Antibody Fv variants against an acidic loop of immunity protein 50

A loop glutamate, lodged between the antibody's heavy and light chains, was the most distinctive residue of this site. The target was immunity protein 50 of a polymorphic toxin system from Pseudomonadota. All structures and binding effects here were computed, not measured.

Target: MTLHFLDFDYSEDEEGTGTWDAMASVPTDRLPELLAEITALLDWAHTEFGALRGPVETGGLWDYDLQCERDGLPLLALGFDIHERQIHPRPQSQPQAWVTLTLSLSGGPAFAAAFVDRFGAT

Starting Fv: VH: QVQLVQSGAEVKKPGASVKVSCKASGYTFTNYVSHWVRQAPGQGLEWMGRIDLEVPQTHYAPRLQDRVTMTRDTSTSTVYMELSSLRSEDTAVYYCARKLNPEQEYWGQGTTVTVSS VL: DVVMTQSPLSLPVTLGQPASISCKSSQSLLNRFGKTKLNWFQQRPGQSPRRLIYEVSNRDSGVPDRFSGSGSGTDFTLKISRVEAEDVGVYYCMQGNYAPATFGQGTRLEIK

The predicted pose of the binder on its target:
């Protein structure tokens, strides 16, 4: 799968737990496209690893954090609803404004291998 | 008693290779990752890399990546570190380390490798 | 690579007095998913290293409570509340957040 907005920085701790960090800022009229890309990524992750989402320290295979920043508004935490297969809440902003989404992923070796296979090297 | 036992001291010439073993005894660890760390005479500690015993994954320090290979034998709880194209600056004590659990980490006794012409 | 800088590099201490060792990282060791993997090691003369503190402030099993760690971000400290003769050796900080794992240069603790 080719990503058009997200460019992940990869780091790995000494135990092999990887972290992928991406930030994308878009004008409001392109926000639906950015959300669609994040939705596709998180839908894939939940399909492949969903039952084991959570901290690696407690047996989880992967986790994510999604934040939305809009100028003049409080930071908004977003999540993937597995039943609706959508991002909630849907962020709202002024037509001429910029919206920044920050997506971080964490995962052990199995998740890292699958991520590279699906999206390529980071 | 849980312990990590390393192979004995080695004397090598420049350009040769050395392979150091590290065997866990006293039963199976819950942590599957082994680390290798070296210490040149009178110097500090340098992390060389890690290997996972169950999921065959390695990560080497970039400075050594072209010359180091780590392998495992899961049936004997043994890991190996091989360093090729040895130079005099590779003279060091080589340590393996593993965690038994978050609050207990074990280190091998160290293996002295001397590289001299 | 993350550079770990210790101070002081040589630390003469009177028996029974406190000792403090500073460790600074070249970048923050904060991570929104994980823990700060800042560890402290002791190496007594002629011995293998021994971990004293993991994840900034947690003592390893069997480590005396006179050893404590603190700090966050880029600044970390190891304290010994009352130095004993057996504490002689070299102390290293290490970060495990970003491979390759990296150590400080070491602080040699001596009884004066």

Numbering runs sequentially along each chain, with no antibody scheme. That glutamate was target E14, within the acidic run from E12 to E15. Initially, the heavy-chain CDRs and light-chain CDR-L3 gathered around this run, while CDR-L1 also reached the neighboring strands. The starting Fv served as the first working design.

1. Light-chain F33I with N97S ranked lower than the start. F33, in CDR-L1, had rested against target D63 to D65 and S104 to S106, whereas N97, in CDR-L3, only grazed target E12 and D13. The variant could not be placed reliably. Losing a flat ring against those strands was a plausible cause, though neither change was tested alone.

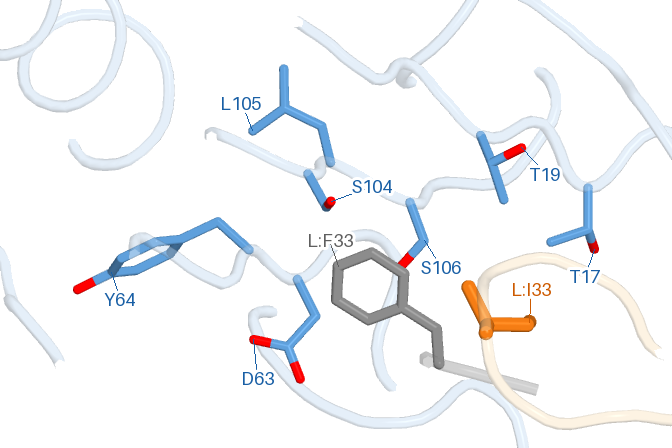
Light-chain F33I near target D63, Y64 and S104 to S106, with the old side chain gray, the new one orange and target residues blue. The close-ups each come from a single predicted structure, whose polar contacts are dashed; some don't hold up in repeat predictions, and the text doesn't count them.

2. Light-chain G96H was predicted to destabilize the complex severely. This CDR-L3 glycine had formed a backbone-to-backbone hydrogen bond with target E14, and histidine gave no dependable pose. Such a close approach probably left no room for a side chain.

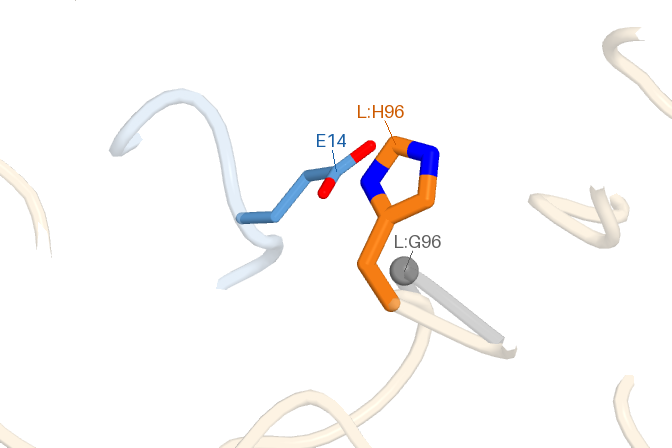
Light-chain G96H beside target E14, with the variant laid onto the earlier design's pose.

3. Heavy-chain H35K with light-chain N97T came out ahead in the prediction. In CDR-H1, histidine had simply leaned on target E14, but lysine formed a salt bridge with it. Light-chain T97 remained marginal to the interface. Heavy-chain V33 gained contact with target E15, and heavy-chain R50 exchanged its hydrogen bond to the E14 backbone for contact with target G16. The new charge pair was the likeliest explanation, although it was not isolated. Both changes entered the working design.

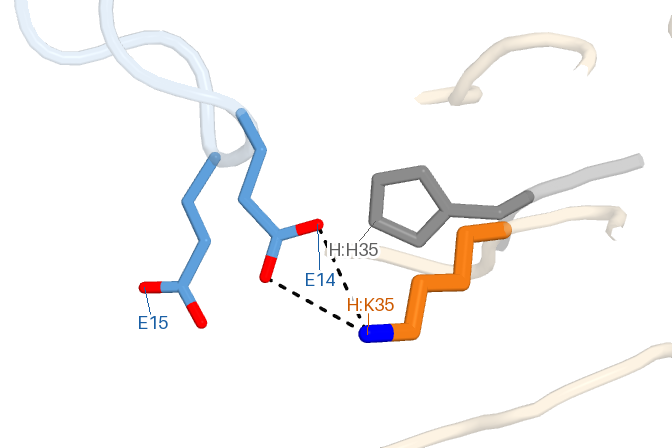
Heavy-chain H35K with target E14 and E15.

4. Light-chain M94L with G96E ranked far below the new working design. In CDR-L3, M94 had only brushed target E14, while G96 held its backbone. No trustworthy pose emerged. Glutamate may have brought both crowding and repulsion to the acidic loop, and the leucine's share was unknown.

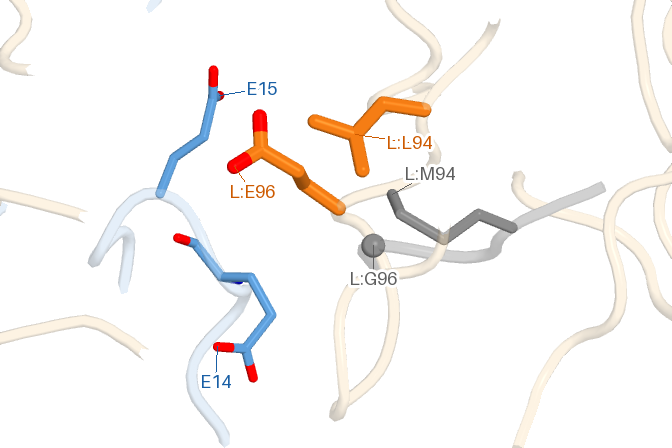
Light-chain G96E and M94L near target E14 and E15.

5. Light-chain K35R was predicted to stabilize the complex and was carried forward. Both lysine and arginine at this CDR-L1 position lay against target E57 and formed a salt bridge with it. The difference appeared at light-chain K37, which gave up a salt bridge to target E15 and gained one to E57. Arginine's broader charged group may have favored this rearrangement.

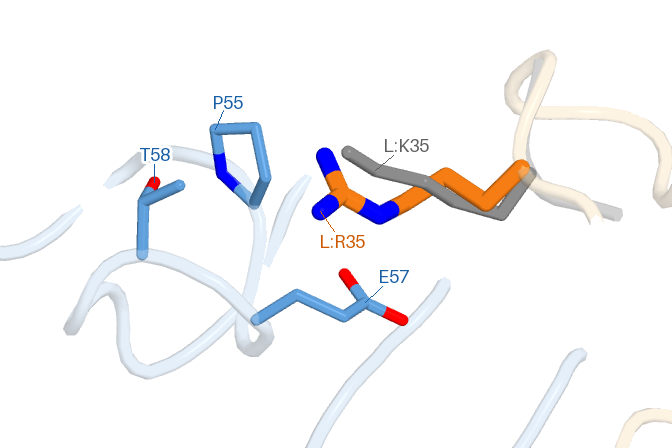
Light-chain K35R with target P55, E57 and T58.

6. Heavy-chain V55L with light-chain E55V was expected to hurt. The CDR-H2 valine had sat against target P109, which leucine scarcely reached, and the CDR-L2 position lost its faint contact with target E57. Heavy-chain Q57 and H59 also lost packing against target P109 and E12, respectively. Light-chain R32 gained contact with target S104 and light-chain K37 regained its E15 salt bridge, but these apparently did not offset a looser CDR-H2.

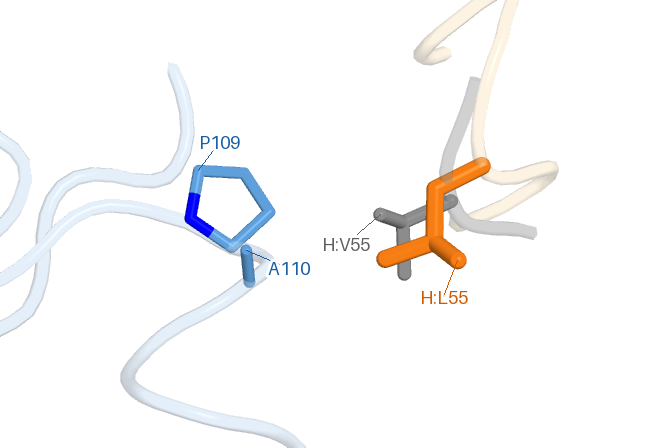
Heavy-chain V55L beside target P109 and A110.

7. Heavy-chain D52W with light-chain G96H fell far behind in the prediction. D52, in CDR-H2, had touched target P109, and G96 had bonded to the target E14 backbone. The variant had no reliable placement. Since G96H alone had already been very costly, this said little about tryptophan.

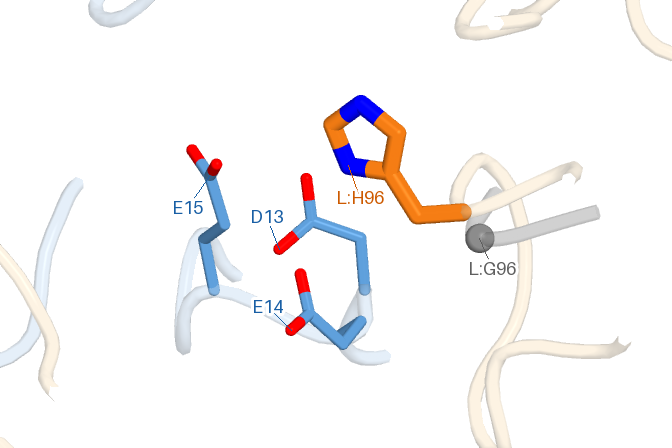
Light-chain G96H with target D13, E14 and E15.

8. Heavy-chain R50Q with light-chain F33P ranked far lower. R50, in CDR-H2, had formed a salt bridge with target E12 and touched E15 and G16, while F33 covered the strand surface, including target T19. The new pose was too uncertain to read. Losing the charge, losing the ring or constraining CDR-L1 with proline could each have contributed.

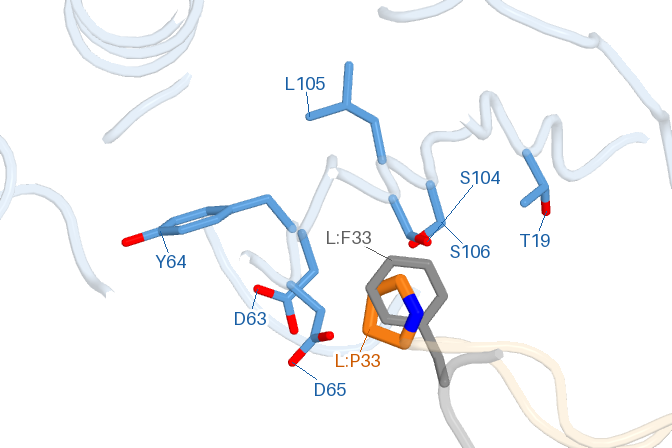
Light-chain F33P near target T19, D63 to D65 and S104 to S106.

9. Light-chain R32L came out about level in the prediction, so the working design kept arginine. That CDR-L1 residue had formed a salt bridge with target D21, whereas leucine nestled against T19 and D21. Either the new packing compensated, or the salt bridge had been worth little.

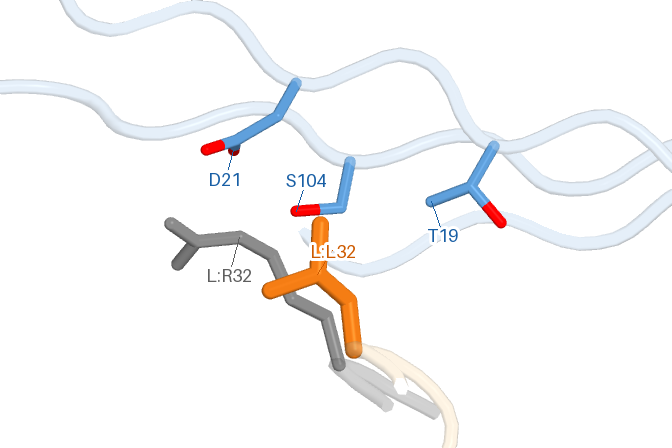
Light-chain R32L with target T19, D21 and S104.

10. Light-chain A99V was predicted to destabilize the complex. The CDR-L3 alanine had fitted against target E12 and shared a backbone hydrogen bond with it, but valine only skimmed E12 to E14. Heavy-chain Q57 and light-chain K37 also lost packing against target P109 and D13, respectively. The extra bulk probably disturbed a close fit.

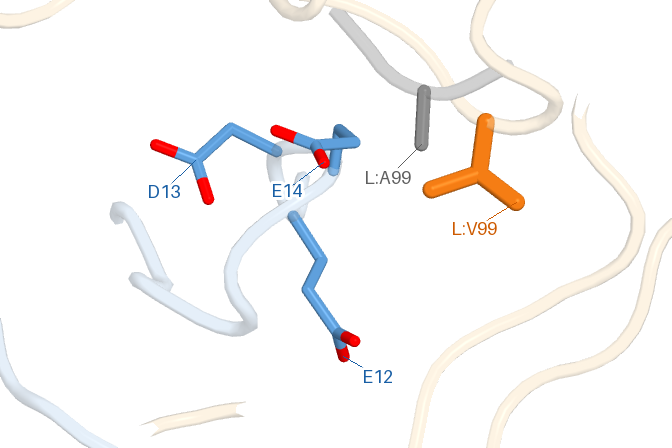
Light-chain A99V beside target E12, D13 and E14.

11. Heavy-chain Q57D with light-chain R32S ranked higher, and both joined the working design. Serine replaced the salt bridge to target D21 with a hydrogen bond. In CDR-H2, aspartate kept glutamine's contact with target P109 but put a negative charge near target E12. Heavy-chain R50 and light-chain A99 lost packing against target G16 and E12, respectively. These contacts did not explain the gain, and neither change could be credited alone.

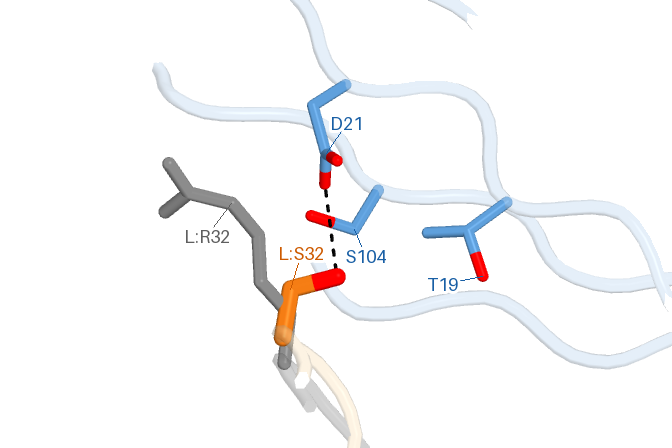
Light-chain R32S with target T19, D21 and S104.

12. Light-chain A99R came out behind in the prediction. Arginine kept alanine's backbone hydrogen bond to target E12 and added packing and a salt bridge there, while heavy-chain E105 no longer sat near the like-charged target E14. These favorable-looking contacts did not account for the result. Taken with valine, it suggested that the position preferred a small residue.

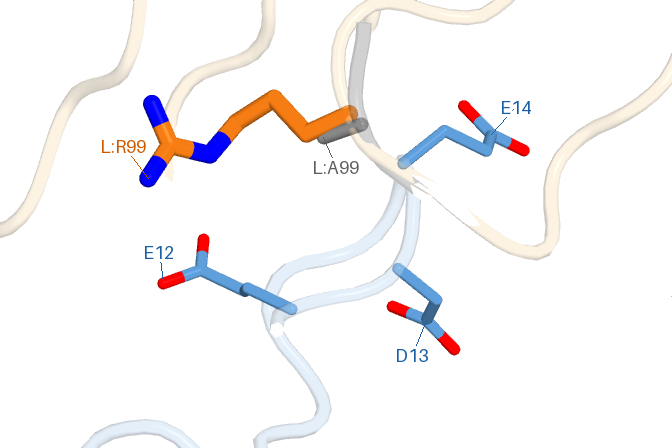
Light-chain A99R beside target E12, D13 and E14.

13. Heavy-chain H59K with light-chain S32R was expected to hurt. H59, in CDR-H2, had hydrogen-bonded to target E12, and S32 to target D21. Each replacement touched the same partner without a hydrogen bond or salt bridge. Light-chain A99 regained packing on E12, and heavy-chain D57 and E105 no longer lay close to target acids, but the lost hydrogen bonds may have mattered more.

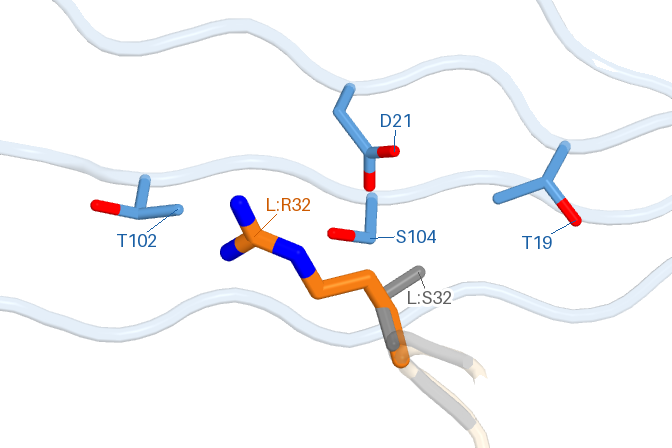
Light-chain S32R with target T19, D21, T102 and S104.

14. Light-chain F33R with G96K ranked far lower. The changes removed the ring lying on the target strands and the glycine bonded to target E14, and no credible pose resulted. Positive charge, however suitable for an acidic target in general, seemed no substitute for shape here.

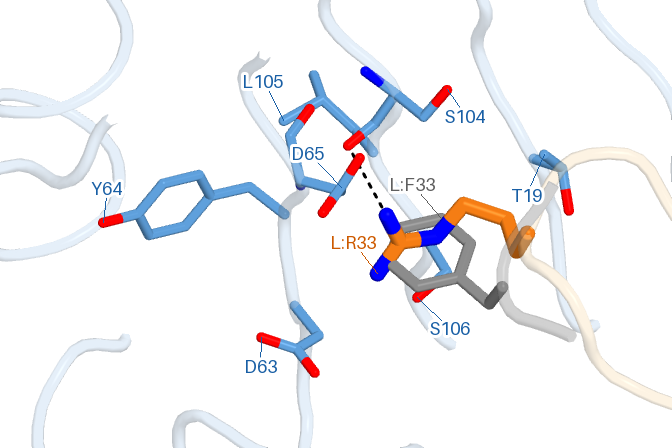
Light-chain F33R near target T19, D63 to D65 and S104 to S106.

15. Heavy-chain D52Y with light-chain A101F was predicted to destabilize the complex. Tyrosine retained aspartate's contact with target P109. In CDR-L3, alanine had touched target E14, and phenylalanine spread across E12 to E14. E14 gained contacts with light-chain K37 and N39 but lost its hydrogen bond and packing with heavy-chain framework W47, while heavy-chain D57 left P109. The added bulk may have unseated E14, though the changes were not separated.

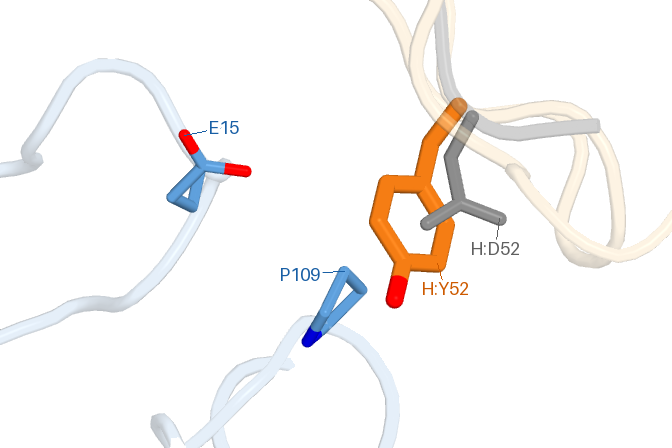
Heavy-chain D52Y with target E15 and P109.

16. Heavy-chain D57E with K99E came out far behind in the prediction. D57 had touched target P109 close to E12, and K99, in CDR-H3, had formed a salt bridge with target E15. The variant could not be positioned with confidence. Reversing the charge facing E15 was the more probable cause, although the longer acid at position 57 may have contributed.

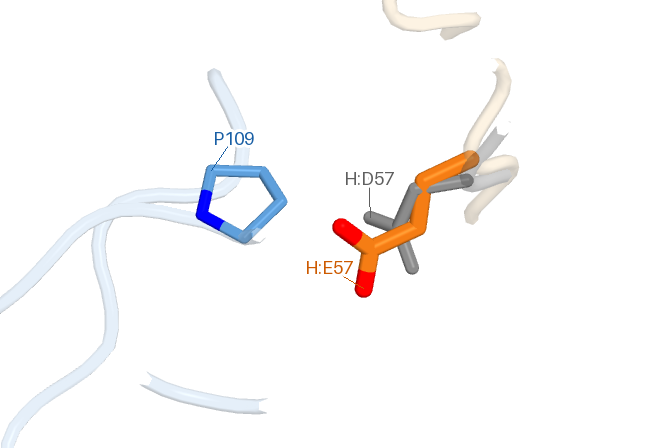
Heavy-chain D57E beside target P109, with the variant laid onto the earlier design's pose.

The best overall was design 11, carrying heavy-chain H35K and Q57D and light-chain R32S, K35R and N97T. It ranked far higher than the start, and its interface was predicted with confidence.

Final Fv: VH: QVQLVQSGAEVKKPGASVKVSCKASGYTFTNYVSKWVRQAPGQGLEWMGRIDLEVPDTHYAPRLQDRVTMTRDTSTSTVYMELSSLRSEDTAVYYCARKLNPEQEYWGQGTTVTVSS VL: DVVMTQSPLSLPVTLGQPASISCKSSQSLLNSFGRTKLNWFQQRPGQSPRRLIYEVSNRDSGVPDRFSGSGSGTDFTLKISRVEAEDVGVYYCMQGTYAPATFGQGTRLEIK

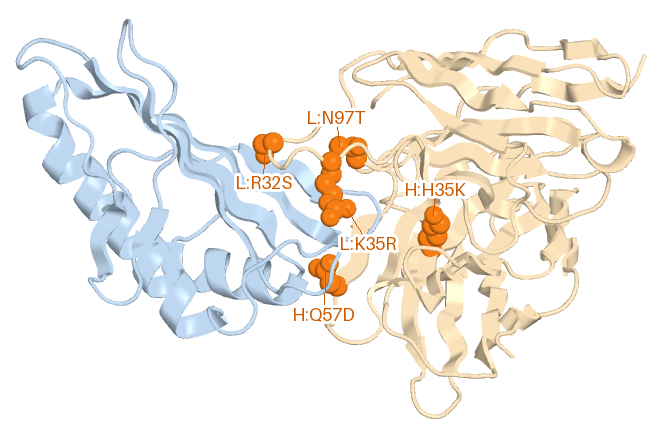
The final complex, with the target pale blue, the binder pale orange and the side chains that differ from the start as orange spheres.

Overall, the predictions favored positive charges placed where they could pair with the target's acids: heavy-chain K35 with E14, R50 with E12 and K99 with E15, plus light-chain R35 with E57 and K37 with D13 and E57. Hydrogen bonds ran alongside these, from heavy-chain W47 and H59 to target E14 and E12, and from light-chain S32 to target D21. The preferred packing came from an aromatic ring at light-chain 33 on the strands, and from compact residues at heavy-chain 52, 55 and 57 around target P109, although these positions were only varied in paired changes.

The predictions also favored a slim CDR-L3, with glycine at light-chain 96 and alanine at 99 for backbone bonding to the acidic run, and probably alanine at 101. They argued against bulk at those positions, even when positively charged, and, less directly, against replacing light-chain F33 or removing the heavy-chain charges facing target E12 and E15.